# Changes to a minibinder against a bacterial Cu-Zn superoxide dismutase

The target was a bacterial Cu-Zn superoxide dismutase.

Target sequence: MGKVLAAAVLVTLMTMGAAAKDKMEKKVVELKNAKGETVGTATLSASAKGGTKIQLRVKNLPPGEHAIHVHEKPVCEGPAFTSAGAHLNPGKKQHGLQNPQGHHMGDMVNFTVKKNGTSRETINASFPYTKESAIFANGGTALMIHAKADDHKTDPSGNAGDRIACGVIQ

Starting binder sequence: QPNLPVSIEIVFAKDTGIVFFYIYDKKDDVIHLVKLVLKNGKLPLSEDEFVEKYGRKFPDVPKEALRLAYRAAVETVKAN

This is the structural model for those sequences.
Amino acid sequence: MGKVLAAAVLVTLMTMGAAAKDKMEKKVVELKNAKGETVGTATLSASAKGGTKIQLRVKNLPPGEHAIHVHEKPVCEGPAFTSAGAHLNPGKKQHGLQNPQGHHMGDMVNFTVKKNGTSRETINASFPYTKESAIFANGGTALMIHAKADDHKTDPSGNAGDRIACGVIQ
Amino acid sequence: QPNLPVSIEIVFAKDTGIVFFYIYDKKDDVIHLVKLVLKNGKLPLSEDEFVEKYGRKFPDVPKEALRLAYRAAVETVKAN
């Protein structure tokens, strides 16, 4: 006699709660690779700690550690994404979260892509999530994923290698 | 085959009118991504059409999970 196994199904909604009525709306950044294929999203919202919370959901990326940064221009032209410009750096500092002369406003911790090419992580970035934030200035910025990990020290890019995915923050 | 948990996460990009469904199949450690662009503020498929299409495309995902995800997406779009 076989027992019917109940499938456990979780459906998670990403909605704003009542406590968020005075903060900026969440923004969803669609991330595309060099071929223009969607590889996932980054959902940006205000962090209770005063920065920006980034809920990263990606697939079809190379396994390993990857740098992620905010770049100064809201243009993601593949395949090289040079159109996004340099790291967002209104303070005119050097690259690197661990650089004594750092860091760029757009500098962030690394994230990990699993062997199956996916990542589901939350990153807390130090830049503010407000209308006046530099991430929204001058028509916006770009969120960039790099081929390699950021060493957090070496100007100008942390030796992070090629730009492999990009999405516009506006 | 044993029924394993499936998790479906819905992300609504209000500014662009795009709904993303992340279907997490924990058995195979696989993520399926469905991207639907709203038409006139509504999903471009009916509930039955959605369940039929993606039930065939992802046969290991229970149809009831897809139905619940569709209904949650409708509510998310209405609330925003």
């Amino acid at each position: 006699m076989g027992k019917v196994l109940a499938a456990a199904v979780l459906v998670t909604l990403m909605t704003m709660g009542a406590a968020a009525k005075d903060k900026m709306e969440k923004k969803v950044v669609e991330l595309k690779n060099a071929k223009g294929e969607t590889v996932g999203t980054a959902t940006l919202s205000a962090s209770a700690k005063g920065g920006t919370k980034i809920q990263l959901r990606v697939k079809n990326l190379p396994p390993g550690e990857h740098a992620i940064h905010v770049h100064e221009k809201p243009v993601c032209e593949g395949p090289a994404f040079t159109s996004a410009g340099a790291h967002l750096n209104p303070g005119k500092k050097q690259h690197g979260l661990q650089n004594p002369q750092g860091h760029h406003m757009g500098d962030m911790v690394n994230f990990t892509v699993k062997k199956n090419g996916t990542s589901r992580e939350t990153i807390n970035a130090s830049f503010p999530y407000t209308k006046e934030s530099a991430i929204f200035a001058n028509g916006g910025t770009a969120l960039m994923i790099h081929a390699k990990a950021d060493d957090h020290k070496t100007d100008p890019s942390g030796n992070a290698g090629d730009r492999i995915a990009c999405g516009v923050i506006q | 085959q044993p029924n394993l948990p499936v998790s479906i996460e819905i992300v609504f990009a209000k500014d662009t009118g795009i709904v993303f469904f992340y279907i997490y199949d924990k058995k195979d450690d696989v993520i399926h991504l469905v991207k639907l662009v709203l038409k006139n503020g509504k999903l471009p498929l009916s509930e039955d059409e959605f369940v039929e299409k993606y039930g065939r495309k992802f046969p290991d995902v229970p149809k009831e999970a897809l139905r619940l995800a569709y209904r949650a997406a409708v509510e998310t779009v209405k609330a925003n």

Every structure and outcome here was computed, and none was measured.

Round 1. Under Leu33Lys, predicted binding was severely impaired, and the starting design remained the incumbent. Leu33, on the binder's third strand, had rested against target Lys59, whereas the variant could not be placed reliably. A second positive charge beside that lysine may have been unfavorable.

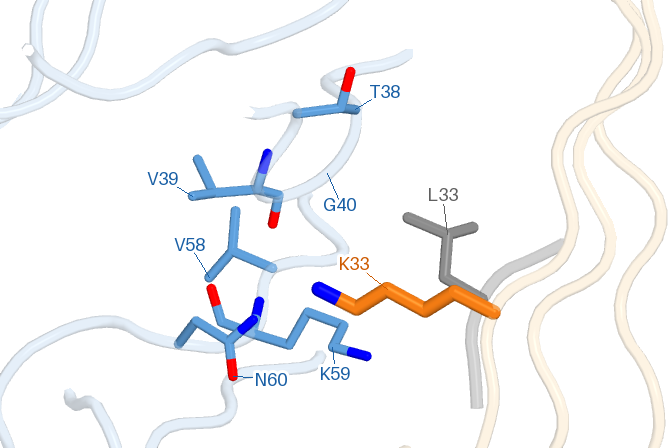
Leu33Lys overlaid on the earlier pose near target Val39 and Lys59, with the old side chain gray, the new one orange and target residues blue. Each close-up shows one of several predicted models, with close polar atoms joined by dashes; the text follows the consensus of the predictions, so the two can differ.

Round 2. The Ile10Pro/Leu68Tyr variant was judged highly detrimental to predicted binding and was dropped. Ile10, on the first strand, had formed a backbone hydrogen bond with target Thr12; Leu68, on the second helix, had no lasting contact. No dependable complex emerged. Proline lacks a backbone NH and disrupts strands, but neither change could be blamed individually.

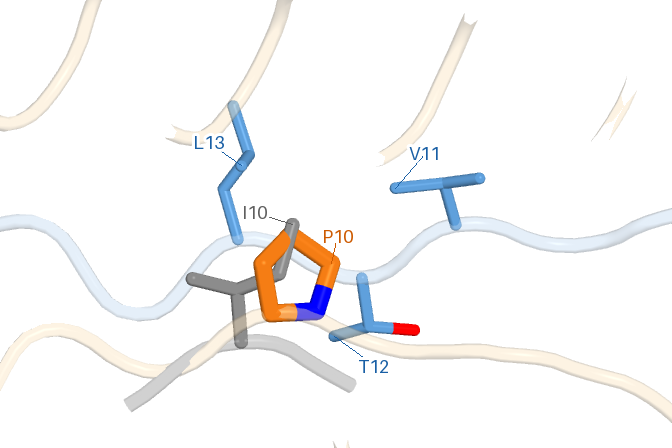
Ile10Pro overlaid on the earlier pose beside target Val11, Thr12 and Leu13.

Round 3. For Ile10Trp, the modelled interface bound far worse, and the variant had no clear placement. Tryptophan can still make the backbone hydrogen bond that Ile10 made to target Thr12, so its bulk, perhaps disturbing the binder's fold, was the likelier problem.

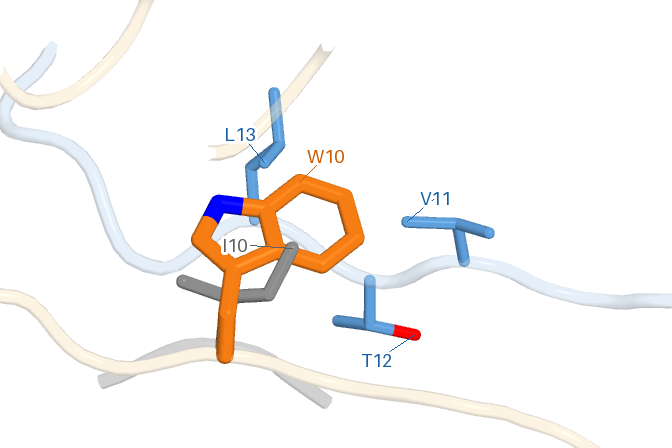
Ile10Trp overlaid on the earlier pose beside target Val11, Thr12 and Leu13.

Round 4. Against the incumbent, Glu9Trp was computed to be strongly negative for binding. Glu9, on the first strand, had formed salt bridges with target Arg57 and Arg120 and lain against Thr12, Met14 and Arg57. The variant lacked a reliable pose, plausibly because a neutral ring cannot balance two arginines.

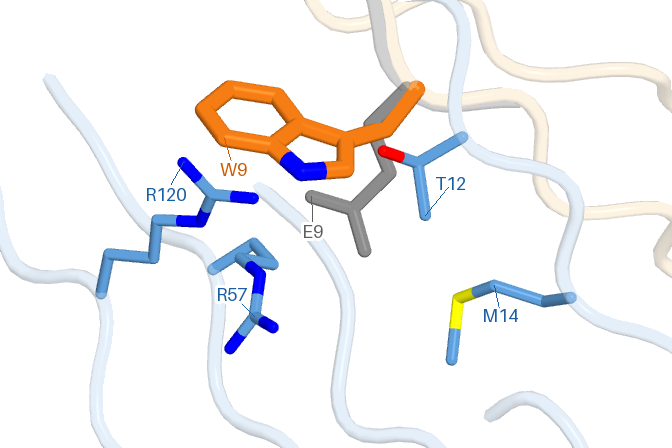
Glu9Trp overlaid on the earlier pose among target Thr12, Met14, Arg57 and Arg120.

Round 5. Owing to Leu68Asn, the predicted complex weakened sharply, and its arrangement became uncertain. Binder Leu68 had no persistent target contact, so the interface offered no explanation. A polar residue on this helix may have undermined the binder's own hydrophobic packing.

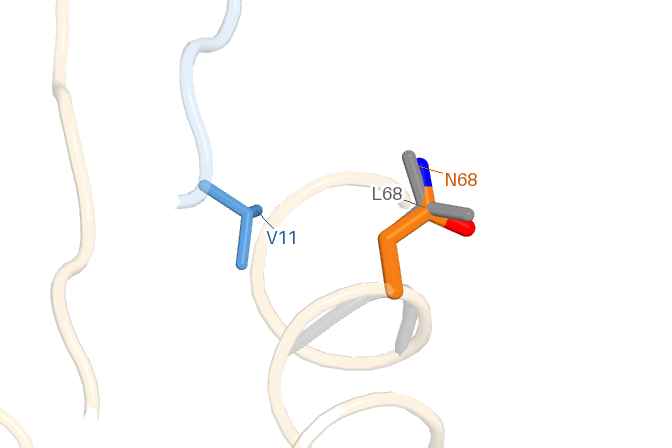
Leu68Asn overlaid on the earlier pose, with target Val11.

Round 6. Leu4Phe brought an improvement in predicted affinity and became the incumbent. Leu4, in a loop near the binder's N-terminus, had only grazed target Ala8, and phenylalanine made no lasting contact. The contacts did not account for the gain.

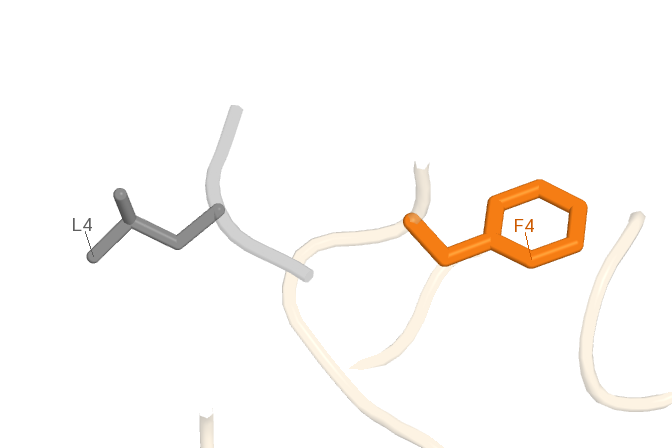
Leu4Phe, with the old binder overlaid on the new pose and no target residue near enough to draw.

Round 7. Predicted binding under Tyr22Phe/Lys27Asp was improved, and both changes were carried forward. Tyr22, on the binder's second strand, had hydrogen-bonded to target Thr41 and to the backbones of Thr41 and Arg57. Phenylalanine gave up those bonds, stayed against both residues and also reached Gly40, suggesting that the ring mattered more than its hydroxyl. Binder loop residue 27 only brushed target Lys114 before and after, although aspartate may have suited that positive neighborhood better. The credit could not be divided.

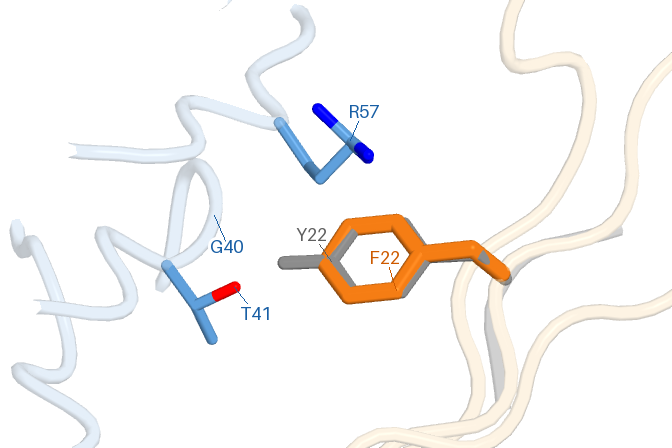
Tyr22Phe against target Gly40, Thr41 and Arg57.

Round 8. Val30Pro was judged beneficial to predicted binding and joined the incumbent. In this binder loop, valine had leaned on target Lys59, whereas proline settled against Thr118 and Ser119. Binder Glu9 gained packing against target Arg57, while binder Asp29 lost its packing against Asn116. Proline's restricted backbone may have held the loop in a shape that fitted the target strand.

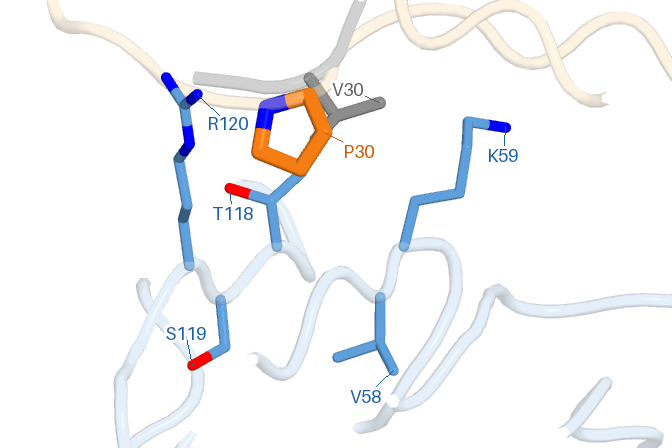
Val30Pro near target Lys59, Thr118 and Ser119.

Round 9. For Tyr24Gln, the interface was predicted to bind about as well as before, and the incumbent stayed. Tyr24, on the second strand, had hydrogen-bonded to target Arg57 and Arg120 and lain against Arg120. Glutamine kept just the bond to Arg120, the pose moved, and binder Asp28 lost its salt bridge to that arginine. A polar partner for Arg120 apparently sufficed here.

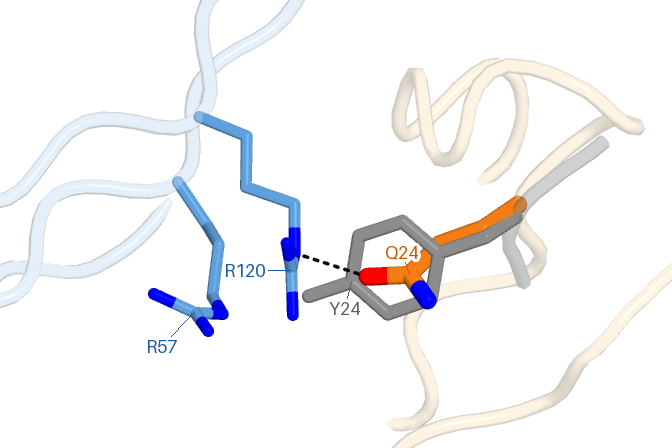
Tyr24Gln beside target Arg57 and Arg120.

Round 10. Compared with the incumbent, Ala13Asp/Pro30Glu was strongly negative for computed binding. Aspartate on the first strand still touched target Val28, but put a charge against a nonpolar side chain. Glutamate in the loop contacted target Lys59 and Thr118 rather than Thr118 and Ser119. The binder shifted, gaining contacts from Asp29 to Asn116 and from Leu33 to Lys59, but losing Tyr24's bond to Arg120 and Asp29's packing against Lys114. Either change could have been responsible.

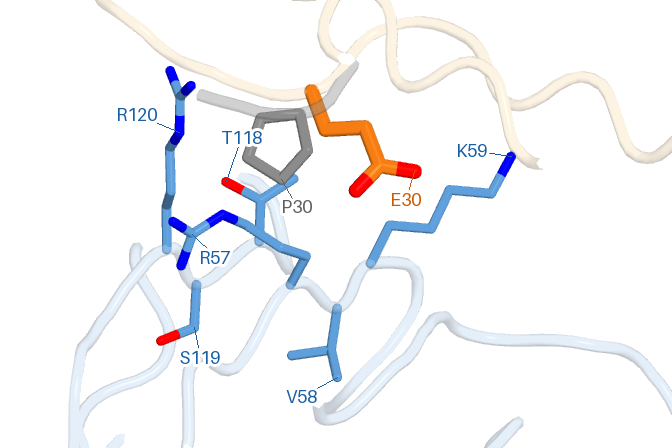
Pro30Glu near target Lys59, Thr118 and Ser119.

Round 11. With Pro2Ser/Asp27Lys, the modelled complex weakened greatly and the binder moved. Binder position 2 had no stable contact with either side chain, and position 27 remained at the fringe of target Lys114. The restored lysine may have been repelled, but the contacts neither explained the loss nor separated the two changes.

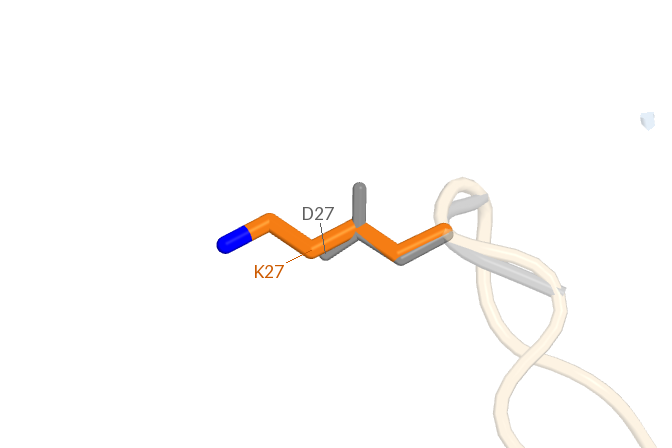
Asp27Lys, with the old binder overlaid on the new pose and no target residue near enough to draw.

Round 12. Ala13Val produced a steep decline in predicted affinity from the incumbent. Binder Ala13 had fitted against target Val28, and the variant could not be positioned with confidence. Since valine is also nonpolar, limited room was the probable cause, a reading compatible with the earlier aspartate variant.

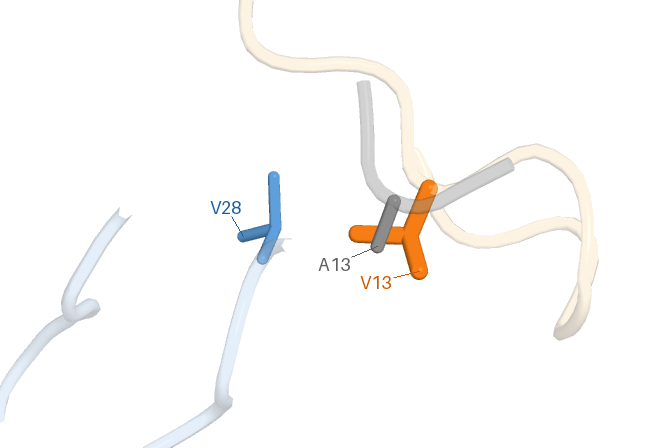
Ala13Val beside target Val28.

Round 13. Under Glu9Val, predicted binding was heavily impaired, with no trustworthy pose. Valine suits a strand, but could not replace binder Glu9's salt bridges to target Arg57 and Arg120. That a small neutral residue fared as poorly as tryptophan pointed to the missing charge.

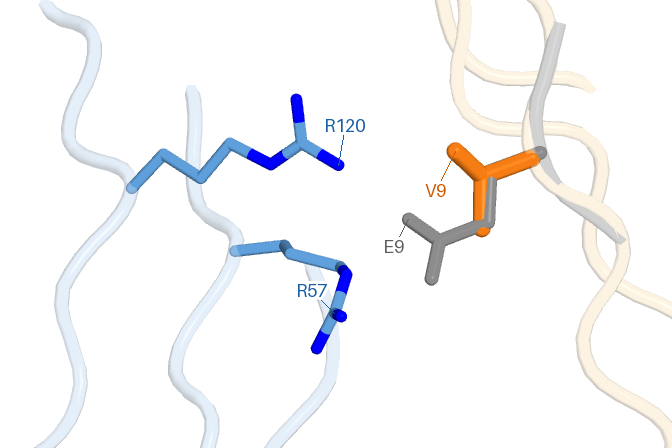
Glu9Val overlaid on the earlier pose beside target Arg57 and Arg120.

Round 14. Phe22Leu proved highly detrimental in the prediction. Leucine retained target Arg57 but no longer reached Gly40 or Thr41. Binder Phe20 picked up target Val28 and Tyr24 packed against Arg57, yet Glu9 and Tyr24 both lost their polar links to Arg120, and Glu9 its packing against Arg57. A flat ring, as in tyrosine or phenylalanine, seemed necessary to span this patch.

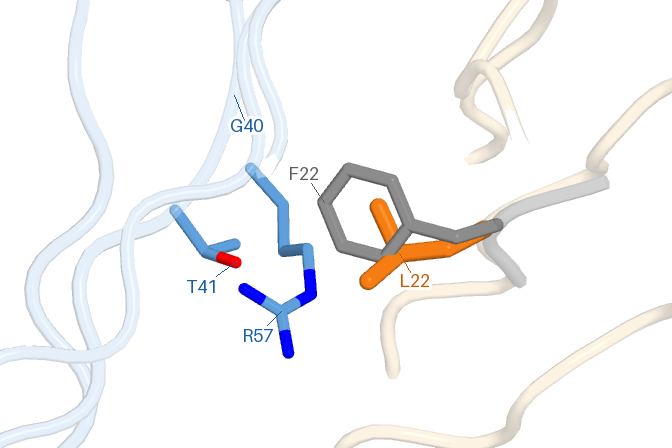
Phe22Leu against target Gly40, Thr41 and Arg57.

Round 15. For Val11Ala, the computed interface bound much worse. Val11, on the first strand, had bridged target Val28 and Arg57; alanine reached only Val28. The binder shifted, losing the packing of Glu9 against Arg57 and of Asp29 against Lys114, along with Tyr24's bond to Arg120. Valine's two methyl groups probably helped seat the sheet.

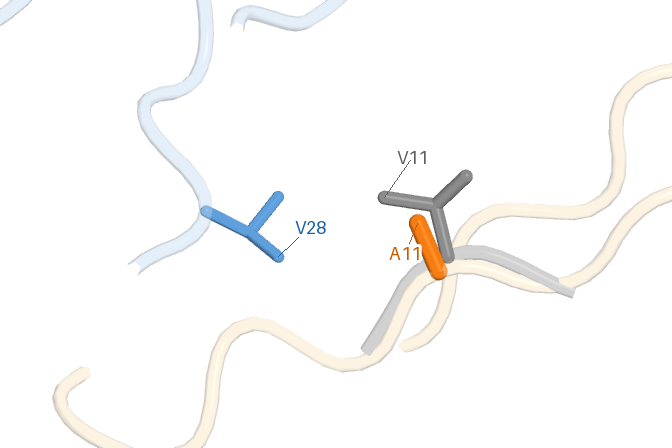
Val11Ala beside target Val28, with the old binder overlaid on the new pose.

Round 16. Relative to the incumbent, Asp29Trp was computed to be very unfavorable for binding and gave no well-defined complex. Binder Asp29 had lain against target Lys114, forming a salt bridge with it and a hydrogen bond with Asn116. A bulky, uncharged ring was presumably a poor match for this polar target loop.

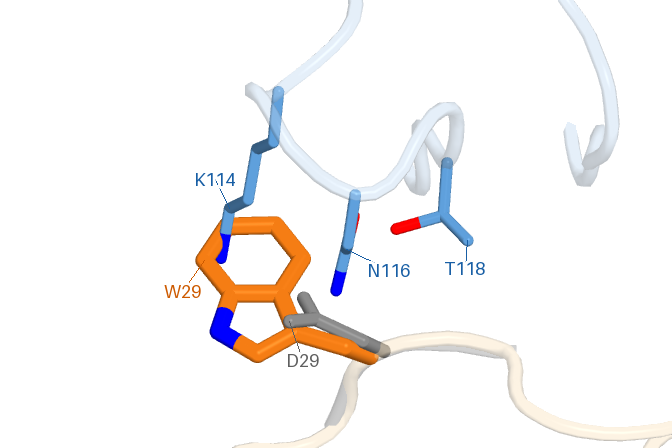
Asp29Trp overlaid on the earlier pose near target Lys114, Asn116 and Thr118.

Round 17. Owing to Glu9Lys, the predicted complex weakened drastically and lost any reliable placement. A positive side chain replaced the binder acid that had paired with target Arg57 and Arg120. Repulsion may have contributed, but losing the carboxylate was common to all three replacements at this position.

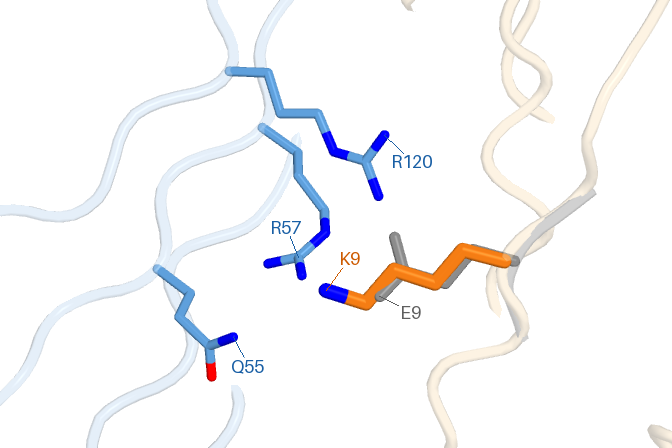
Glu9Lys overlaid on the earlier pose near target Gln55, Arg57 and Arg120.

The best design was the incumbent from round 8, carrying Leu4Phe/Tyr22Phe/Lys27Asp/Val30Pro. It was predicted to bind far better than the starting design, and its interface was modelled with confidence.

Final binder sequence: QPNFPVSIEIVFAKDTGIVFFFIYDKDDDPIHLVKLVLKNGKLPLSEDEFVEKYGRKFPDVPKEALRLAYRAAVETVKAN

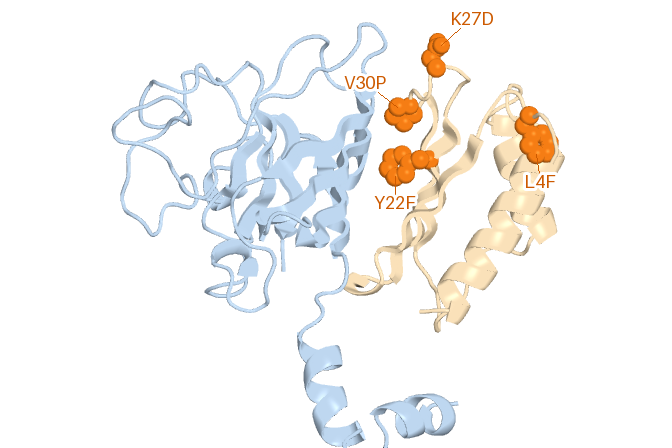
The final complex, with the target pale blue, the binder pale orange and the side chains that differ from the start as orange spheres.

The predictions favored a binder that met the target's basic residues with acids: Glu9 for target Arg57 and Arg120, and Asp29 for Lys114 and Asn116. Salt bridges from binder Asp28 to Arg120, Asp15 to target Lys27 and Lys35 to Glu30 accompanied these, as did Phe20's packing against Glu30 and Thr41, though none of those binder residues was varied.

For close packing, the predictions favored a small alanine at binder position 13 against target Val28, valine at 11 between Val28 and Arg57, an aromatic ring at 22 across Gly40, Thr41 and Arg57, and proline at 30 against Thr118 and Ser119. Position 24 accepted either tyrosine or glutamine as a hydrogen-bonding partner for Arg120.

They disfavored removing the acids at binder positions 9 and 29, enlarging Ala13, shrinking Val11 or Phe22, and placing lysine at 33 near target Lys59. Outside the final interface, they favored phenylalanine at 4 and keeping Ile10 and Leu68, possibly for the sake of the binder's own fold.